A loop leucine, with a serine on one side and a glycine on the other, was the most distinctive residue of this site on a polyketide cyclase/dehydrase/lipid transport protein from Alteromonadales. The binder was an antibody Fv. Changes in binding were predicted by computation, as were all structures, and no measurement confirmed them.

Target sequence: MEFSIVSSISNNSLRFSSLEPEYVTVDLSGVVSASVRVCTYTDENGISNWLNKLASFSKPWKSVIEWQSLESQFSISATCSSLGEVRLSFQLSDMHGHPEEWHVTSSILTDFGQLPVLAKQAERFFNHART

Starting Fv: VH: QVQLQESGPGLVAPSQSLSITCTVSGFSLTRYSVNWVRQPPGKGLEWLGMIKPNGSKIYNSALKSRLSISKDNSKSQVFLKMNSLHTDDTARYYCARSDSSVIVYWGQGTTVTVSS VL: DIVLTQSPASLSASVGETVTITCRASGNIREFLAWYQQKQGKSPQLLVYYADDLEDGVPSRFSGSGSGTQYSLKINSLQPDDFGSYYCQHFLNTSTFGGGTKLEIK

This is the structural model for those sequences.
Amino acid sequence: MEFSIVSSISNNSLRFSSLEPEYVTVDLSGVVSASVRVCTYTDENGISNWLNKLASFSKPWKSVIEWQSLESQFSISATCSSLGEVRLSFQLSDMHGHPEEWHVTSSILTDFGQLPVLAKQAERFFNHART
Amino acid sequence: QVQLQESGPGLVAPSQSLSITCTVSGFSLTRYSVNWVRQPPGKGLEWLGMIKPNGSKIYNSALKSRLSISKDNSKSQVFLKMNSLHTDDTARYYCARSDSSVIVYWGQGTTVTVSS
Amino acid sequence: DIVLTQSPASLSASVGETVTITCRASGNIREFLAWYQQKQGKSPQLLVYYADDLEDGVPSRFSGSGSGTQYSLKINSLQPDDFGSYYCQHFLNTSTFGGGTKLEIK
């Protein structure tokens, strides 16, 4: 079981998989590849709720809408242009406090019209895998 | 400055294939989708399809069996091919850039006449 | 597939009048609707997107409205430059144009 956000302009993607009670694996794929196990403790449906919020707008919004994991392995924000270009800006990071600590910052574009589909897919992943 | 310019054959015989080239400037085909739209003389606009930056394509379902859209990112060119032409395919053919599915920039169009 | 029905198909009006053109969708299109103007011999130009958002450079006498399946373009105080054809378009995933409305000088 997995959920993916695929770029509208490239083959770049964010993939969510291996759901556990307090963890989810997040993979960036495409030109850059990175993988991190993200702690979702205190907000296990946070990613799904964040997508549902994005999908609730009837027209492109003007604010920055964010979510961040407890241990900061994953943070993501969404902005939307007046024409409906959605920019998902995110950071993956791991090994905090270790000499080999790493950070990857990138963006994936999607379309305002795709948000309801993405939100539904995320809801199925986060709810189904926890049955 | 965003520009799109269509170049086509002008006159084509029935049953043959139509090939039109859209040359773009002022933007990258790896960033924006390009649409094809046609307009028969004195008639309305008909969307034919589009090619997305990642190369995926969506076609008008009524014409899908006869249409092919492709591109060459390095040459800044988008191609429309239509097979099995009928005289009803006589039209002005436009290429147009969309910003997140909203068509904003249009070429001037090229007229294709299908006649024996 | 969504079908867009524009009305009227043609309309005669005088400079200074206010006109309204309508676009009805065969199903709920969630305000994914744009309006285009096409002057004779020219390419279409975007006027309105997301039902009521005016494109930069379009005069404020143009306005769009509607939701669900019913949409309208209103032109206040017609100018000579406003005569031509108008098209609505649905733009979610695939695209569909309405049949057009020809606006002529009376």

Numbering is sequential along each chain. Binder residues are marked heavy-chain or light-chain, and all others belong to the target. Initially, that leucine, L83, lay against heavy-chain D99, V102 and V104 and light-chain Y49 and Y50. K59 formed salt bridges with light-chain D52 and D53, and E85 with heavy-chain R31. Each mutant was built on the best design so far, called the parent.

## Mutant 1

Against the parent, light-chain Y49H was predicted to make a better binder. This framework tyrosine had rested on target S82 and L83, and histidine did the same. The smaller polar ring may have fitted more comfortably, although the unchanged contacts left the gain unexplained. This mutant became the parent.

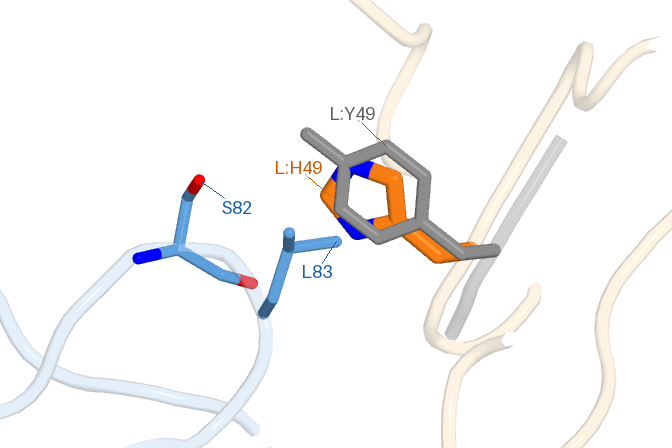
Light-chain Y49H beside target S82 and L83, with the old side chain gray, the new one orange and target residues blue. Here and below, any dashes link polar atoms that lie close in one sampled model; a bond that most other predictions lack is treated as absent in the text.

## Mutant 2

For heavy-chain S100P, predicted binding held about steady. The CDR-H3 serine had hydrogen-bonded to target D111 and the G84 backbone. Proline gave up those bonds but packed against G84, E85 and D111. Heavy-chain S101 took over bonding to D111, while heavy-chain D99 came near the like-charged E85. Gains and losses may have cancelled, and the parent stayed.

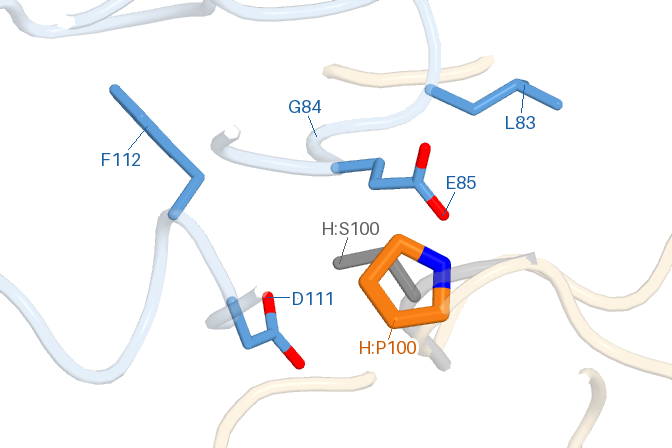
Heavy-chain S100P near target G84, E85 and D111.

## Mutant 3

The predicted effect of heavy-chain S100L with light-chain Y50L was severely detrimental. The model could not place this mutant reliably. The CDR-L2 tyrosine had covered target P60, L83, G84 and F112 and hydrogen-bonded to the L83 backbone, a role that leucine, lacking ring and hydroxyl, seems unsuited to. The heavy-chain edit also removed hydrogen bonds, so either could have been responsible.

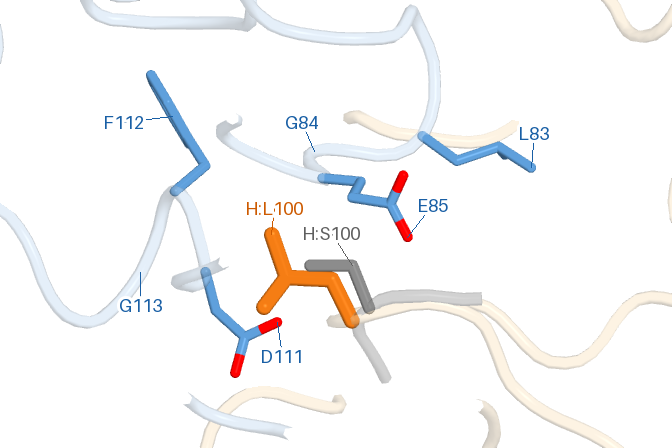
Heavy-chain S100L, laid onto the parent's pose, near target G84, E85 and D111.

## Mutant 4

Heavy-chain N54T and V102A together were predicted to give a far poorer binder. No dependable binding position emerged. In the parent, the CDR-H2 asparagine touched target S10 and the CDR-H3 valine packed against L83. Alanine would offer that leucine less nonpolar cover, but the threonine's share of the loss was unknown.

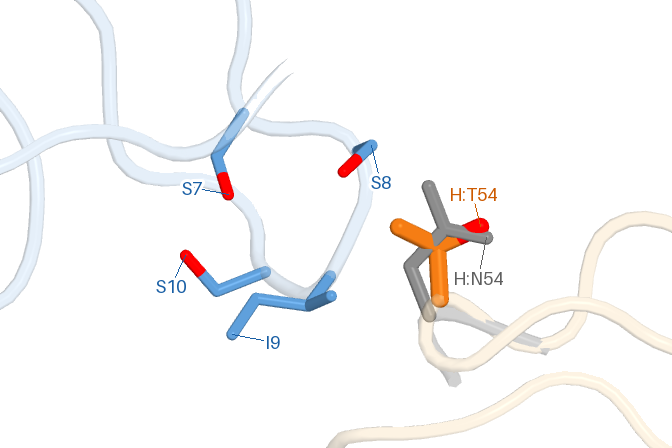
Heavy-chain N54T, superposed on the parent's pose, beside target S7 to S10.

## Mutant 5

For heavy-chain D99G with light-chain E31V and Y50S, computed binding was much lower. The complex was too uncertain to read new contacts. Heavy-chain D99 and light-chain Y50 had both lain against target L83, whereas light-chain E31 only grazed S58. Shrinking the first two plausibly stripped away packing around the leucine, though no edit was isolated.

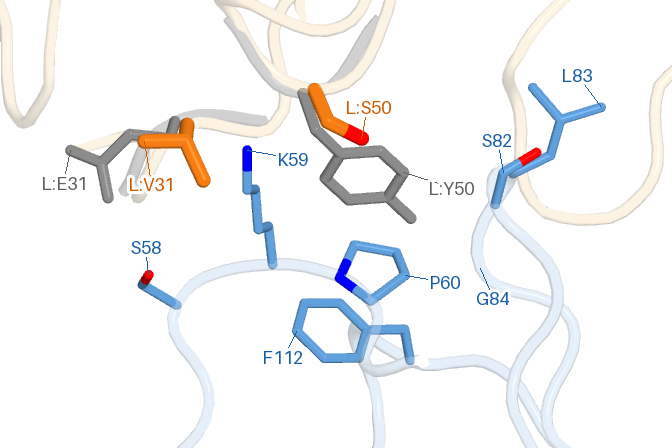
Light-chain Y50S and E31V, laid onto the parent's pose, near target S58, P60 and L83.

## Mutant 6

The expected effect on affinity of heavy-chain S100P with light-chain E31T was beneficial. Proline behaved as in mutant 2, again with heavy-chain S101 bonding to target D111. In CDR-L1, where glutamate had only brushed S58, the shorter threonine hydrogen-bonded to the S58 backbone and packed against S58 and K59. Since proline alone had been neutral on this parent, the threonine probably supplied the gain, by itself or in concert with proline. Both edits were carried forward.

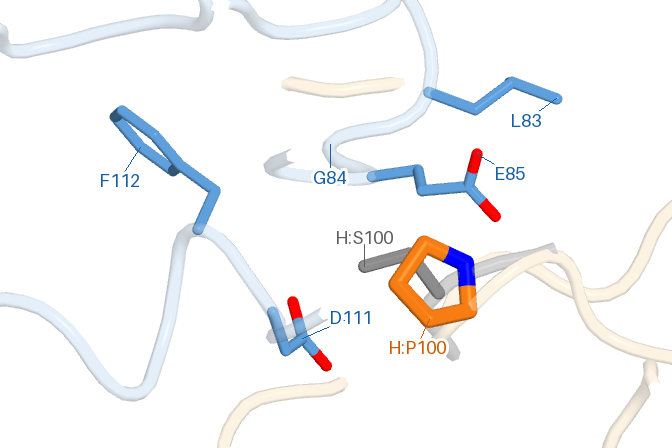
Heavy-chain S100P beside target G84, E85 and D111.

## Mutant 7

Compared with the parent, light-chain D53P was predicted to bind less well. The CDR-L2 aspartate had packed against target K59 and formed a salt bridge with it, while proline hardly reached it. Light-chain T31 and Y50 also lost their packing on K59, and light-chain L92 left G113. Losing the charge pair, perhaps along with a change in loop shape, was the likely cost.

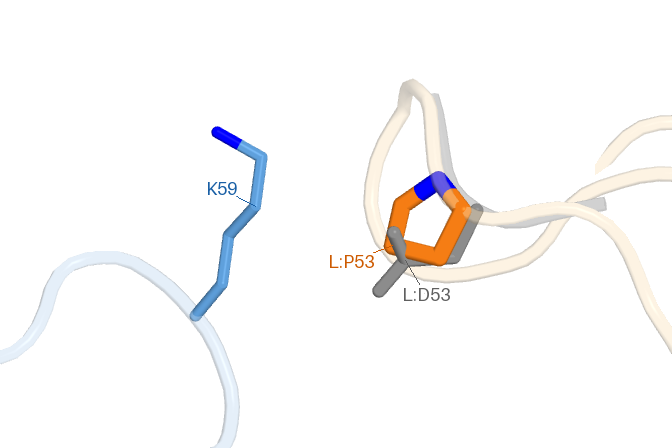
Light-chain D53P next to target K59.

## Mutant 8

For heavy-chain P100F with light-chain E55A and N93G, modelled binding fell sharply. Phenylalanine reached target S8, I9, L109 and T110, but left G84, and heavy-chain S101 lost its bond to D111. In CDR-L3, glycine gave up the asparagine's hydrogen bond to Q114, and the light-chain alanine lost a faint touch on L83. Light-chain R30 gained a bond to the F57 backbone, but the new contacts apparently did not repay the losses.

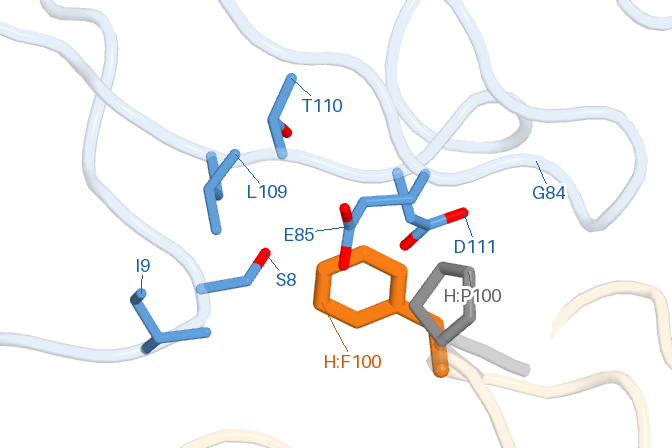
Heavy-chain P100F among target S8, I9, E85, L109 and D111.

## Mutant 9

The computed effect of light-chain F32L and Y50I was strongly detrimental. The CDR-L1 leucine kept target F112 but lost G113. Isoleucine retained P60 and L83 but lost K59, G84, F112 and the hydrogen bond to the L83 backbone. The light-chain D53 salt bridge also broke, as did hydrogen bonds from light-chain H49 to S82 and heavy-chain S101 to D111, although light-chain R30 found new backbone partners. Flat rings may suit this glycine-containing surface better than branched side chains.

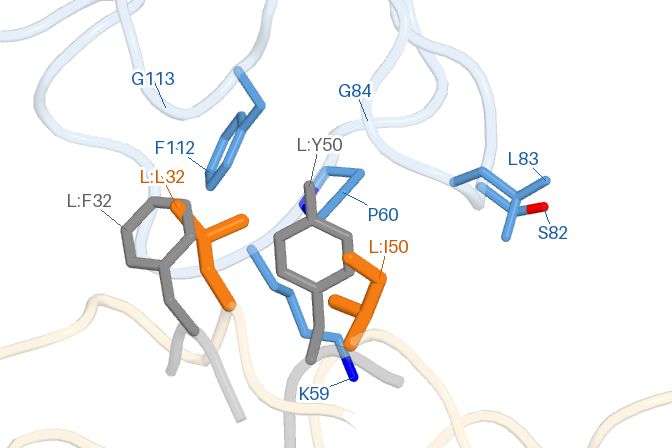
Light-chain Y50I and F32L near target P60, L83, F112 and G113.

## Mutant 10

Heavy-chain D99S and P100H with light-chain H49L were predicted to leave a much weaker binder. Its placement on the target was uncertain. Serine would remove the charge clash with target E85, but might also reduce packing on L83. Histidine put bulk where proline had fitted, and leucine could not reproduce the light-chain histidine's hydrogen bond to the S82 backbone. Any of these could have mattered.

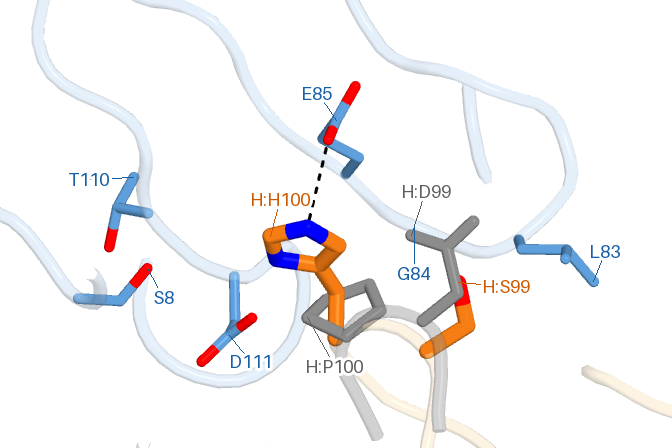
Heavy-chain P100H and D99S near target L83, E85 and D111.

## Mutant 11

For light-chain T31S, Y50R and L92W, predicted binding was far lower. No convincing complex was obtained. Arginine replaced the broadly packed tyrosine and would bring positive charge near target K59. Tryptophan might crowd G113, where leucine had rested, and serine dropped a methyl group beside S58. The arginine was a plausible culprit, but was not tested alone.

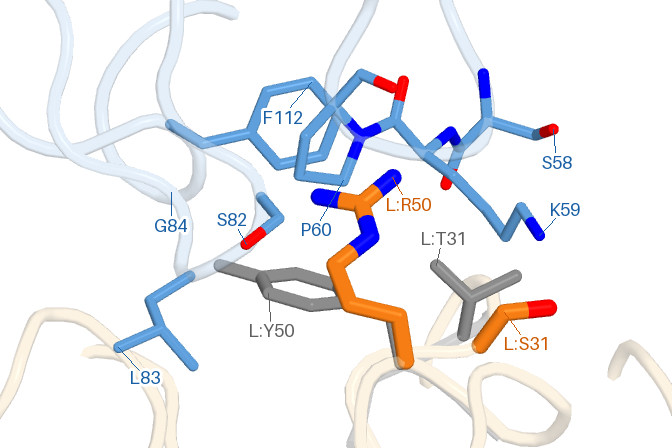
Light-chain Y50R and T31S, superposed on the parent's pose, near target S58, K59 and L83.

## Mutant 12

The predicted effect on affinity of heavy-chain P53I was detrimental. Both residues packed against target I9 from CDR-H2. Heavy-chain R31 gained contact with I9, and light-chain T31 slipped off K59. These small shifts did not clearly explain the loss; proline may have helped hold the loop's shape.

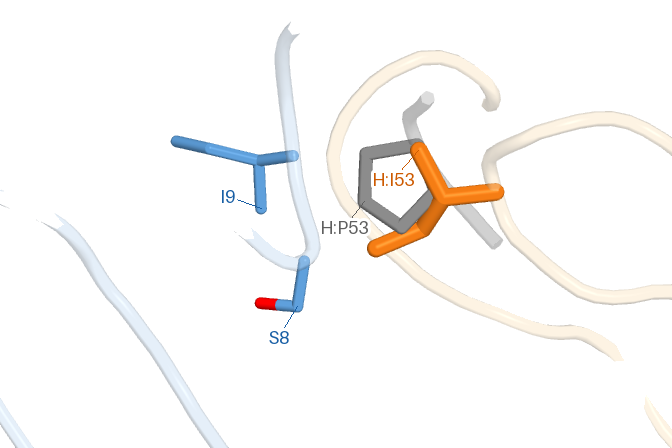
Heavy-chain P53I beside target S8 and I9.

## Mutant 13

Against the parent, heavy-chain N54K and S56D with light-chain R30M were predicted to improve the binder. Lysine preserved the asparagine's packing on target S8, I9 and S10 and its hydrogen bond to the S7 backbone, and added one to the S10 backbone. A long, amine-tipped side chain is well suited to reaching backbone carbonyls. Neither other new residue made steady contact, and light-chain T31 stopped packing on K59. Lysine offered the most visible explanation, but was not isolated. All three edits were carried forward.

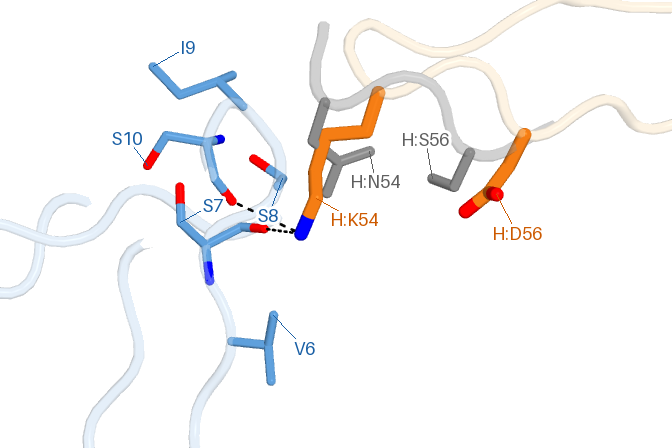
Heavy-chain N54K and S56D near target V6 to S10.

## Mutant 14

For heavy-chain K54N and P100G, expected binding was much lower. Asparagine bonded to the backbone of target S7 and S8 but lost S10. Glycine only skimmed the surface that proline had packed against, and both the heavy-chain S101 bond to D111 and light-chain L92 packing on G113 disappeared. A more flexible CDR-H3 may have compounded the loss of lysine.

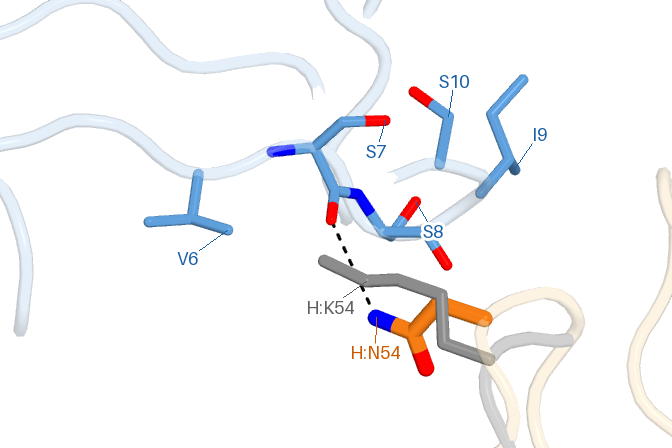
Heavy-chain K54N alongside target V6 to S10.

## Mutant 15

The modelled effect of heavy-chain K54N with P100F was heavily detrimental. This time asparagine made only glancing contact with target S7 to S10. Phenylalanine again left G84 and reached toward S8, L109 and T110. Its bulk may have pushed CDR-H2 away, although the reversion could have carried its own cost.

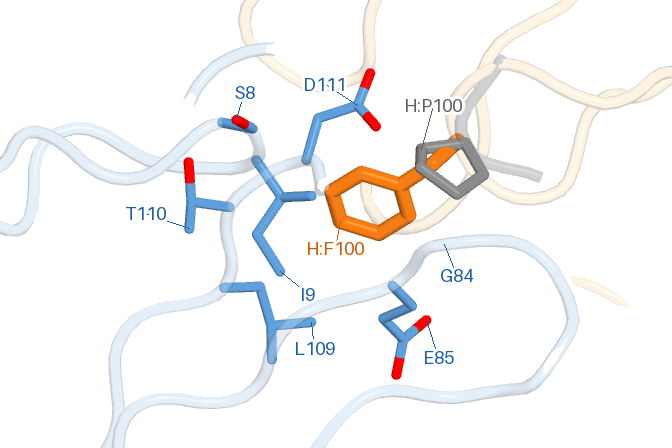
Heavy-chain P100F among target S8, E85, L109, T110 and D111.

## Mutant 16

Heavy-chain V102A with light-chain F32L and D52R was predicted to make a far poorer binder. The model settled on no reliable arrangement. The first two edits trimmed side chains that had packed against target L83 and against F112 and G113, respectively. The third put a positive charge in place of a salt-bridge partner of K59. Their contributions could not be separated.

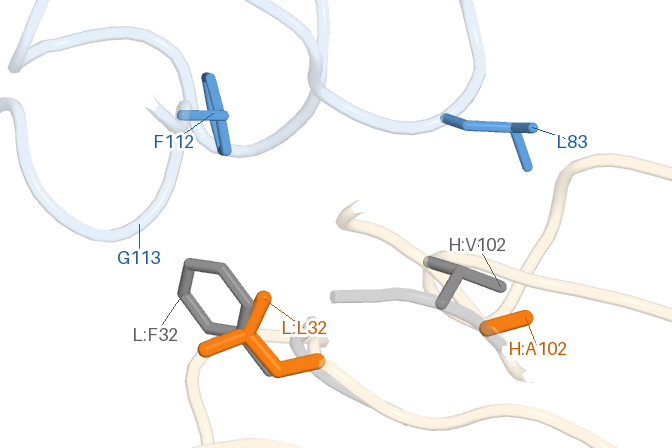
Light-chain F32L and heavy-chain V102A, laid onto the parent's pose, near target L83, F112 and G113.

## Mutant 17

For light-chain D52L, predicted binding dropped steeply. This edit alone left the Fv without a dependable position on the target. The CDR-L2 aspartate had formed a salt bridge with target K59, which nonpolar leucine cannot do. With mutant 7, this suggested that the lysine needed both neighbouring aspartates.

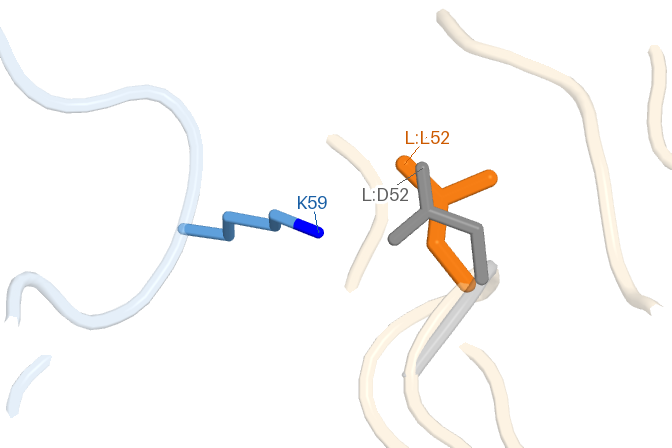
Light-chain D52L, superposed on the parent's pose, beside target K59.

## The best design and what the site favored

Mutant 13 was the best overall, with a confidently modelled interface and far better predicted binding than the start. It carried heavy-chain N54K, S56D and S100P and light-chain R30M, E31T and Y49H.

Final Fv: VH: QVQLQESGPGLVAPSQSLSITCTVSGFSLTRYSVNWVRQPPGKGLEWLGMIKPKGDKIYNSALKSRLSISKDNSKSQVFLKMNSLHTDDTARYYCARSDPSVIVYWGQGTTVTVSS VL: DIVLTQSPASLSASVGETVTITCRASGNIMTFLAWYQQKQGKSPQLLVHYADDLEDGVPSRFSGSGSGTQYSLKINSLQPDDFGSYYCQHFLNTSTFGGGTKLEIK

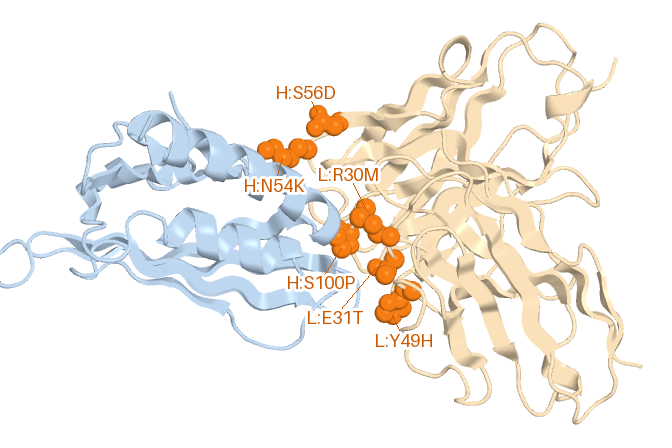
The whole final complex, with the target pale blue, the binder pale orange and side chains that differ from the start as orange spheres.

The predictions favored enclosing target L83 with light-chain H49 and Y50 and heavy-chain D99, V102 and V104, and covering F112 and G113 with aromatic light-chain F32. Every mutant lacking light-chain Y50 fared much worse, though always with other edits present. The clearest single-edit evidence concerned target K59, which favored acidic side chains at both light-chain 52 and 53.

Around this core, the predictions favored hydrogen bonds to target backbone, from light-chain T31 to S58 and from heavy-chain K54 to S7 and S10. Proline suited heavy-chain 53, and proline or serine suited heavy-chain 100. The changes to avoid were removing either aspartate beside K59 and swapping heavy-chain P53 for isoleucine. On the less direct evidence of combined edits, the predictions also disfavored replacing light-chain F32 or Y50, shrinking heavy-chain V102, and placing glycine or a bulky residue at heavy-chain 100.